# Side-chain replacements in a minibinder against a DUF86 protein

The target was the DUF86 domain-containing protein from Methanosarcina acetivorans.

Target sequence: MRQEVIDKLELLEGYIAVLKDLQQYSFEEIEQNYVLRGAVERYLQISLECMLDIGEIIISMEKIKRPQSYKEIFRTLGENGILPETFARKIEPAVGFRNILVHMYAKVEVDKLYEKLQNGIEDMEDFIEYVARFLAERED

Starting binder sequence: MLSAAEEFEIVQRARERFEERYRANGLRGVARLLREAREELKAELGPRHPEIPYAILAFIEIYEEEERRR

Predicted structure:
């Protein structure tokens, strides 16, 4: 299970690298090119899903009571010391955004999508660092 | 808005074009593989080619298929 978390952290790093490439496009380029816009939507979605998958694996590995829904994964990680509680609360709304990307085919406003692209990656990087730190502490 | 069918077609075109290369490279550490694939695709298609993110999805699909076989 530890190696599975490490592999998913590496996958998430790969997704973030693509998102960083996409950050180099202007708002107008993303607005006017639905192929680029689709890539932003898809990579934000799979990155958030990867973070949730990592959370589920850690919850199982630590034998923590499995939460009833995706909405509770980050909160559960915060309550059990895997993430700082303030950070866990900060990123918890991303589950709602992921649900919009998955279930609302018609309307993610391009300005909201662009805002998440420009500002959401740092939280993903912080998540990687907290999980990597947690794994390192457990080697002992 | 890019439909699911349109995304599937873009990913499948990338898969058909690059599958042999991806399988030859896809059995090492995933972070290294994704970085190398990005570098190769940028060199081949141009660094701002809008389909590069989808070609990486094809690589990820191949990686996930190989992981399921382990």
């Amino acid at each position: 299970m530890r190696q599975e978390v490490i592999d998913k952290l590496e996958l998430l790093e790969g997704y973030i690298a693509v998102l960083k490439d996409l950050q180099q496009y202007s708002f107008e380029e993303i607005e006017q090119n639905y192929v680029l816009r689709g890539a932003v939507e898809r990579y934000l979605q799979i990155s958030l899903e990867c973070m949730l998958d990592i959370g589920e694996i850690i919850i199982s590995m630590e034998k923590i009571k499995r939460p009833q829904s995706y909405k509770e994964i980050f909160r559960t990680l915060g309550e059990n010391g895997i993430l700082p509680e303030t950070f866990a609360r900060k990123i918890e709304p991303a589950v709602g955004f992921r649900n919009i990307l998955v279930h609302m085919y018609a309307k993610v406003e391009v300005d909201k999508l662009y805002e998440k692209l420009q500002n959401g990656i740092e939280d993903m990087e912080d998540f990687i660092e907290y999980v990597a730190r947690f794994l390192a502490e457990r080697e002992d | 808005m890019l439909s699911a069918a349109e995304e599937f077609e873009i990913v499948q075109r990338a898969r058909e074009r690059f599958e042999e290369r991806y399988r030859a490279n896809g059995l090492r550490g995933v972070a290294r593989l994704l970085r190398e694939a990005r570098e190769e695709l940028k060199a081949e298609l141009g660094p701002r080619h809008p389909e590069i993110p989808y070609a990486i999805l094809a690589f990820i699909e191949i990686y996930e298929e190989e992981e399921r076989r382990r």

Nothing was measured in a lab, so every structure and every effect described here is a computed prediction.

## Mutant 1: E67R

E67R was predicted to bind more tightly than the starting binder. Glu67, in the binder's third helix, had sat near the target's Asp7, putting two negative charges together. Arg67 removed that pairing but lay near another like charge, the target's Lys8, so charge relief was at best a partial explanation.

Elsewhere, binder Val30 gained a backbone hydrogen bond to target Glu10 and binder Tyr63 settled against target Leu11, while binder Arg38 lost contact with target Val18. This mutant became the working design.

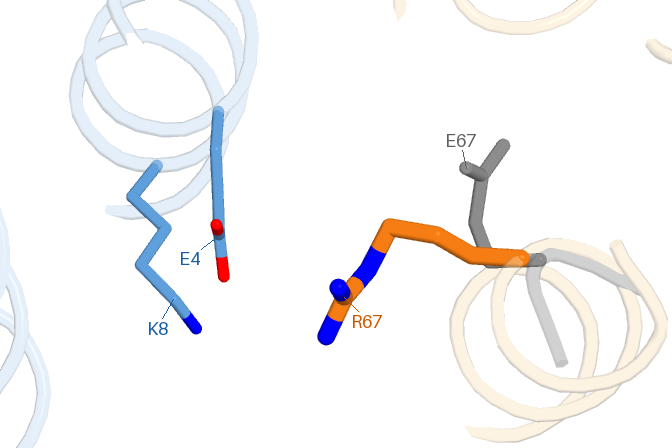
E67R near target Glu4 and Lys8, with the old side chain in gray, the new one in orange and target residues in blue. Here and below, any dashes link polar atoms that lie close in one sampled model; the text follows the consensus of the predictions, so the two can differ.

## Mutant 2: E16R and P53F

The calculation disfavored E16R combined with P53F. Position 16, in the binder's first helix, had no steady target contact with either side chain. Pro53, in the third helix, had rested against target Val18, Ala39 and Tyr43. Phe53 kept the first two contacts and a backbone hydrogen bond to Tyr43, and also reached Asp21, Leu22, Tyr25 and Leu36.

Although binder Leu57 picked up target Arg42, binder Val30 and Ile56 lost their holds on target Glu10 and Val18, respectively. The bulky ring may have gained local contacts at the cost of the overall fit, but it was not tested alone. Neither replacement was kept.

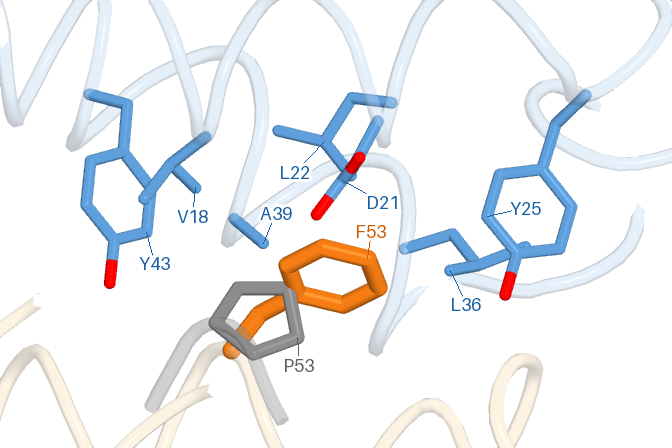
P53F among target Val18, Asp21, Leu22, Tyr25, Leu36, Ala39 and Tyr43.

## Mutant 3: P50L

P50L left predicted affinity about where it was. Pro50, in the loop before the binder's third helix, had touched target Val35 and Leu36, whereas Leu50 touched Tyr25 and Leu36. Binder Leu34 also gained contact with target Leu11, while binder Pro53 stopped packing against target Tyr43. These looked like even trades, and the working design kept its proline.

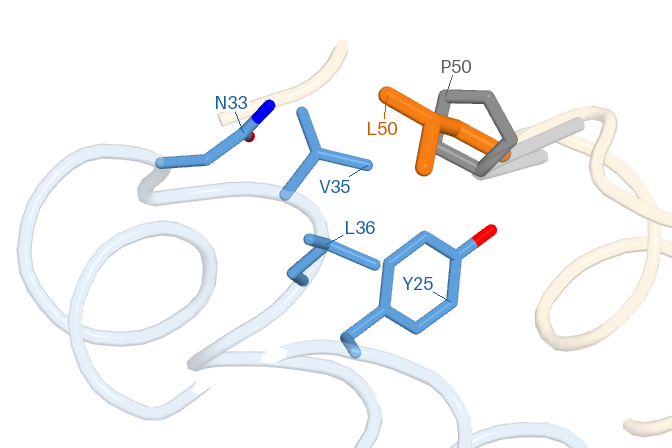
P50L beside target Tyr25, Asn33, Val35 and Leu36.

## Mutant 4: Y54D

Y54D was expected to reduce affinity sharply. Tyr54, in the binder's third helix, had lain against target Val35 and Ala39 and hydrogen-bonded to their backbone. Asp54 made no lasting contact. A short, charged side chain probably could neither cover that nonpolar patch nor reach the backbone. Binder Leu57 gained target Arg42 and binder Pro53 lost its packing against target Tyr43. The replacement was dropped.

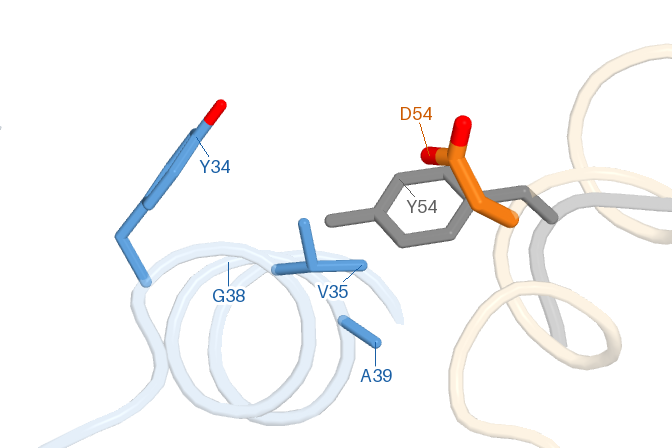
Y54D with target Tyr34, Val35, Gly38 and Ala39.

## Mutant 5: Q12E and E51I

Together, Q12E and E51I were favored by the calculation. Position 12, in the binder's first helix, made no steady target contact before or after. Glu51, in the third helix, had only grazed target Val35, and Ile51 had no stable partner.

New contacts appeared elsewhere, between binder Arg28 and target Gln3 and between binder Glu64 and target Leu11. Contacts at the replaced positions did not explain the gain, and neither replacement could be credited alone. Both joined E67R in the working design.

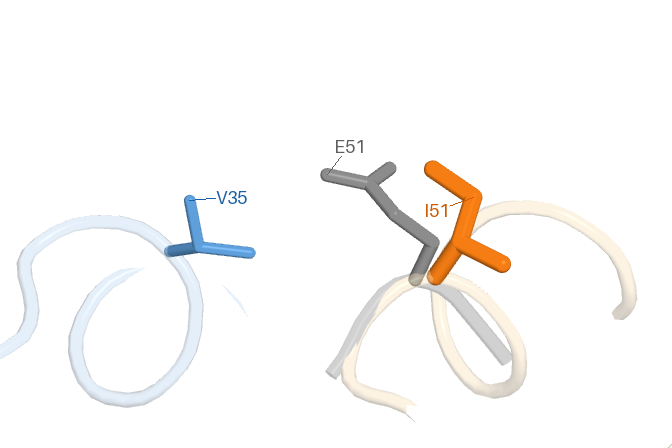
E51I near target Val35.

## Mutant 6: P50L

On this updated background, P50L was expected to enhance affinity. The binder's Pro50 now only brushed target Tyr25, Val35 and Leu36, while Leu50 packed against all three. Filling that hydrophobic patch apparently outweighed the loss of hydrogen bonds from binder Gly29 to target Glu10 and from binder Arg48 to the backbone of target Gln24, plus the contact between binder Pro53 and target Val18.

The same replacement had been neutral in mutant 3. The change at neighboring position 51 may have altered how the loop sat, though Q12E had arrived with it. A neutral replacement can therefore deserve another try once its surroundings change. Leu50 was carried forward.

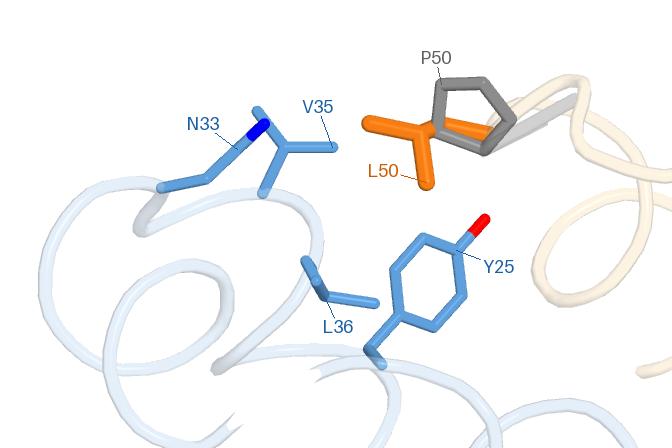
P50L on the updated background, with target Tyr25, Asn33, Val35 and Leu36.

## Mutant 7: L50V

With L50V, the calculation showed no real preference. The shorter Val50 retained target Val35 and Leu36 but no longer reached Tyr25, while binder Pro53 regained target Val18. One contact plausibly made up for the other, and leucine stayed.

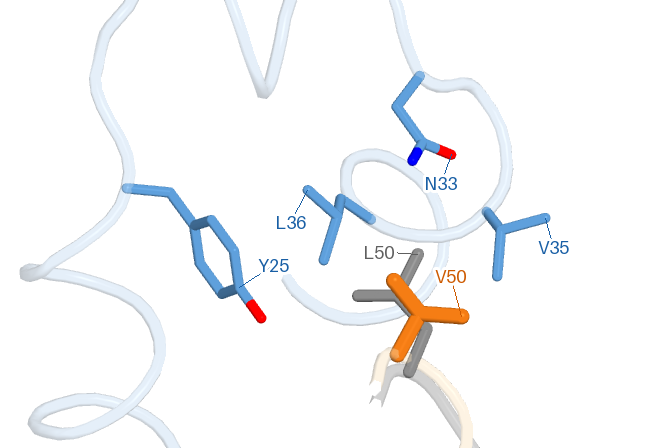
L50V next to target Tyr25, Asn33, Val35 and Leu36.

## Mutant 8: A31K

A31K was predicted to bind far more weakly. Ala31, in the binder's second helix, had sat against target Glu10 and hydrogen-bonded to it through its own backbone. The mutant could not be placed reliably on the target, so its contacts were unknown. Lysine near a glutamate might look attractive, but this close approach probably left room only for a small side chain. Alanine was retained.

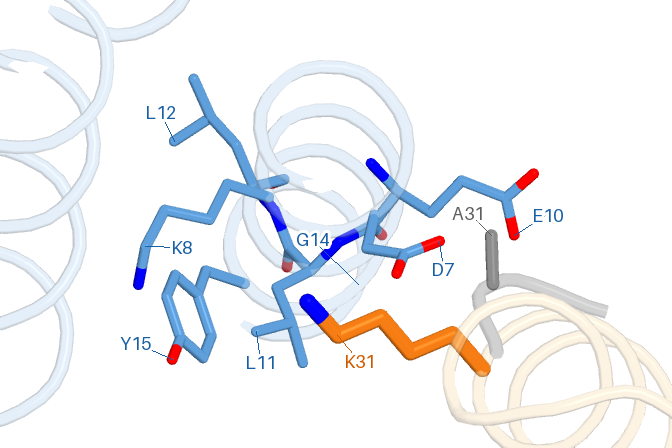
A31K laid onto the earlier design's pose, with target residues including Asp7, Glu10, Leu11 and Gly14.

## Mutant 9: Y63F

Y63F was expected to hurt binding. Both rings at this position in the binder's third helix leaned on target Leu11, and binder Gly29 even regained its backbone hydrogen bond to target Glu10. The result suggested a role for the tyrosine hydroxyl, but the contacts did not reveal one. Tyr63 stayed.

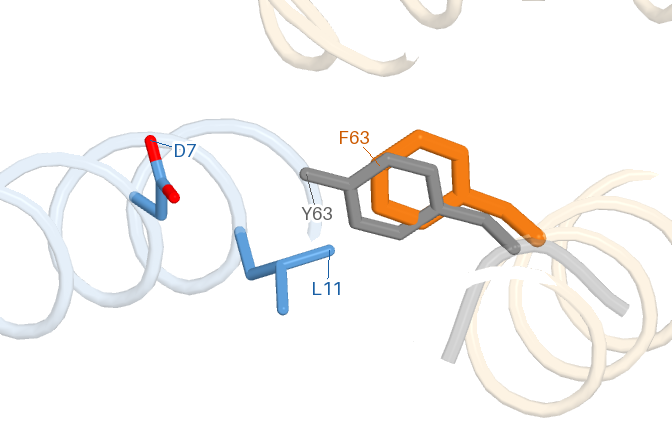
Y63F beside target Asp7 and Leu11.

## Mutant 10: R48A

The calculation strongly disfavored R48A. From its loop, binder Arg48 had formed a salt bridge with target Glu29, lain against Tyr25 and made a backbone hydrogen bond to that tyrosine. No trustworthy binding arrangement emerged for the mutant. Alanine offers neither the charge nor the long packing surface, so it likely removed an anchor at this end of the interface. It was rejected.

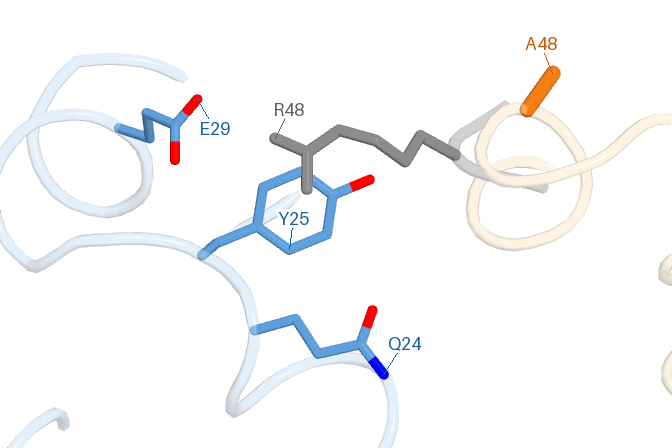
R48A with target Gln24, Tyr25 and Glu29.

## Mutant 11: E64D

Predicted binding was essentially unchanged by E64D. Glu64, in the binder's third helix, had packed against target Leu11, which Asp64, one methylene shorter, only skimmed. That contact seemed to matter little, at least with the charge preserved. The working design kept glutamate.

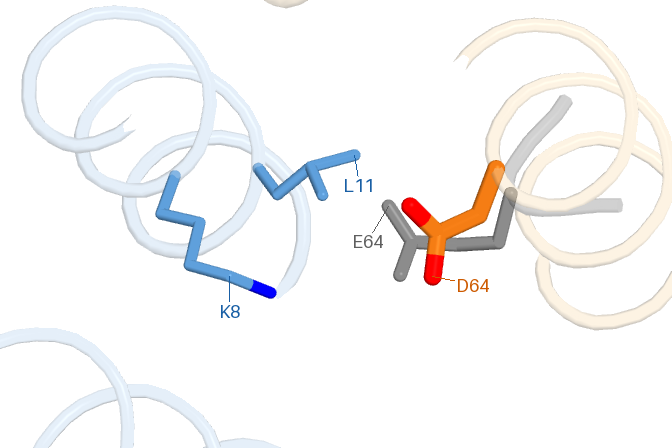
E64D near target Lys8 and Leu11.

## Mutant 12: L57V and R67K

L57V paired with R67K was expected to reduce affinity greatly. In the binder's third helix, Leu57 had nestled against target Arg42 and Tyr43, with a backbone hydrogen bond to the latter, while Arg67 had been near target Lys8. The mutant's position on the target was too uncertain to interpret.

Valine has less reach than leucine and suits helices less well, whereas lysine preserves arginine's charge. That made L57V the likelier cause, but the two were not separated, and both were discarded.

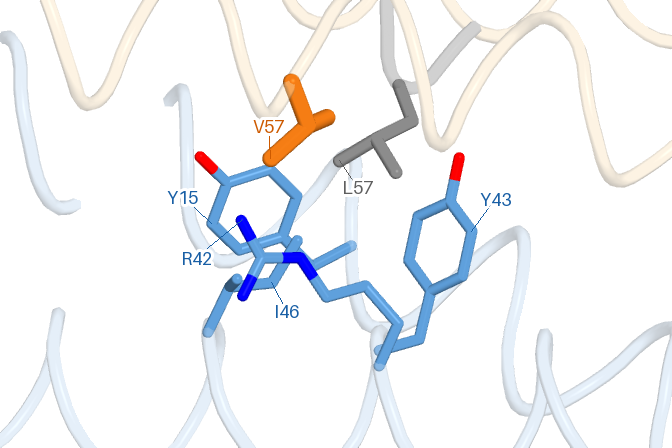
L57V with target Tyr15, Arg42, Tyr43 and Ile46.

## Mutant 13: Y54V

Much weaker binding was predicted for Y54V. Val54 made only glancing contact with target Val35, giving up the tyrosine's packing and hydrogen bonds at Val35 and Ala39. Binder Pro53 also lost Ala39, and binder Ala31 lost its hydrogen bond to target Glu10, although binder Gly29 and Arg48 regained theirs to target Glu10 and Gln24.

Taken with Y54D, this suggested that being nonpolar was not enough: the site seemed to need tyrosine's reach, ring or hydroxyl. Tyr54 remained.

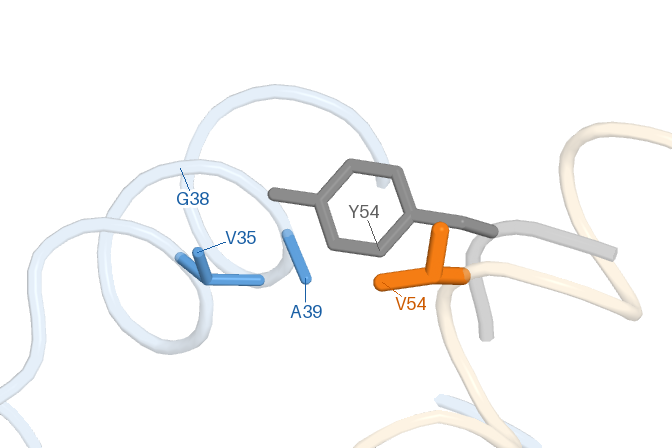
Y54V beside target Val35, Gly38 and Ala39.

## Mutant 14: V30K and K42I

V30K with K42I was heavily disfavored by the calculation. Both sat in the binder's second helix. Val30 had contacted target Glu10 and Leu11, with a backbone hydrogen bond to Glu10, and Lys42 had formed a salt bridge with target Asp21.

No dependable model of the complex resulted. Putting a long, charged side chain into a snug site could have been responsible, as could removing the salt bridge. Neither replacement was adopted.

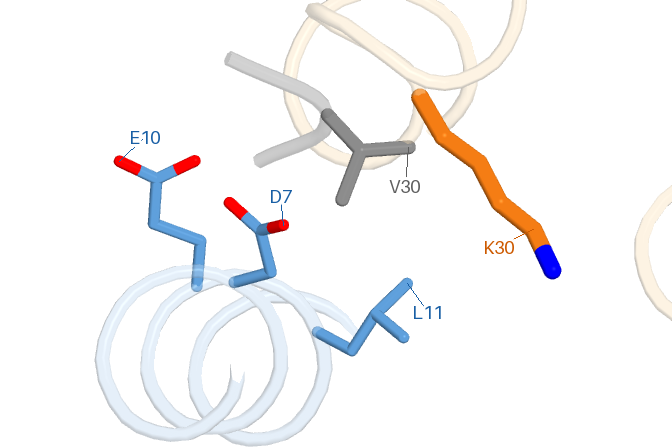
V30K near target Asp7, Glu10 and Leu11.

## Mutant 15: L57M and E61R

The combination of L57M and E61R was expected to hurt considerably. In the binder's third helix, Met57 reproduced leucine's contacts with target Arg42 and Tyr43. Glu61 had been in marginal contact with Arg42, and Arg61 put a second positive charge beside it. Binder Arg28 also lost target Gln3, while binder Gly29 gained a hydrogen bond to target Glu10.

Repulsion from Arg42 was the simplest reading, though a cost from methionine could not be excluded. The pair was set aside.

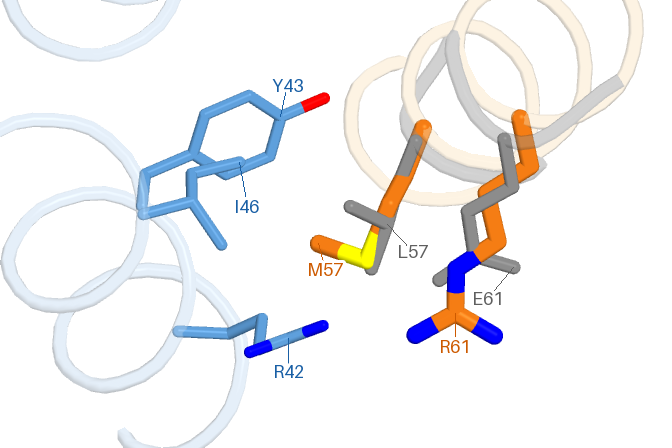
L57M and E61R with target Arg42, Tyr43 and Ile46.

## Mutant 16: G29M and Y63K

G29M plus Y63K was predicted to bind much more weakly. Gly29, in a binder loop, had just reached target Glu10, and binder Tyr63 had covered target Leu11. The mutant found no convincing placement.

Glycine may have allowed a turn that methionine could not, and lysine may have been a poor substitute for a ring against leucine. Their shares of the loss were unknown, and neither was kept.

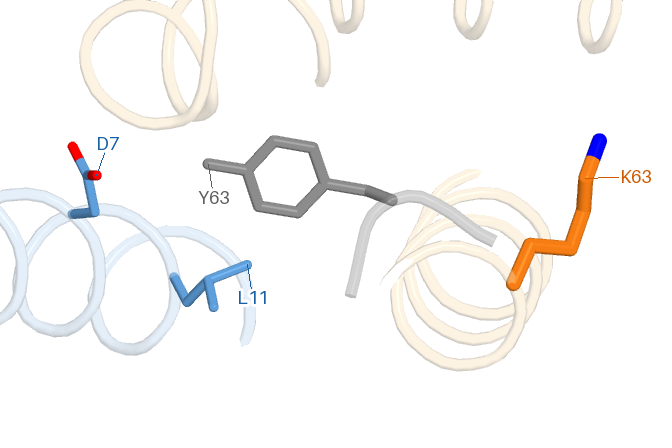
Y63K laid onto the earlier design's pose, beside target Asp7 and Leu11.

## The best design and what the predictions favor

The best design was mutant 6, carrying Q12E, P50L, E51I and E67R. The calculation favored it far above the starting binder and modelled its interface with confidence.

Final sequence: MLSAAEEFEIVERARERFEERYRANGLRGVARLLREAREELKAELGPRHLIIPYAILAFIEIYEEERRRR

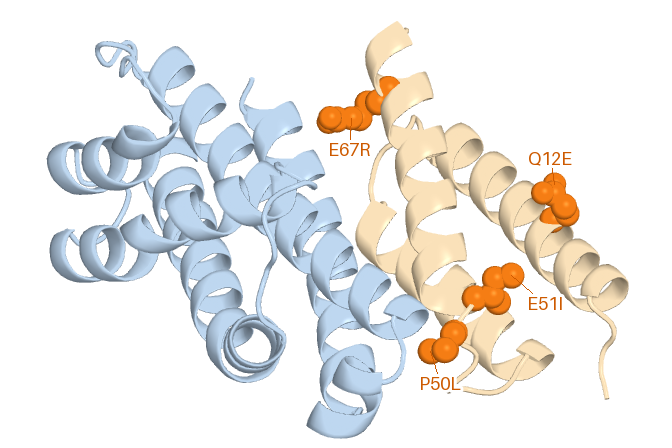
The whole final complex, with the target in pale blue, the binder in pale orange and side chains that differ from the start as orange spheres.

The clearest predicted preferences came from single replacements. They favored binder Arg48 against target Tyr25 and Glu29, binder Tyr54 over target Val35 and Ala39, and a small residue at binder position 31 beside target Glu10. Tyrosine was preferred to phenylalanine at binder position 63, against target Leu11. With Glu12 and Ile51 in place, either leucine or valine at binder position 50 suited the patch around target Val35 and Leu36. Arginine was favored over glutamate at binder position 67, while position 64 accepted either acidic residue.

Paired replacements gave less certain support for keeping binder Gly29 and Val30 near target Glu10, binder Lys42 opposite target Asp21, and binder Leu57 against target Arg42 and Tyr43. The predictions argued against shortening the side chains at binder positions 48 and 54, putting lysine at 31 and, more tentatively, placing lysine at 30 or a positive charge at 61 beside target Arg42.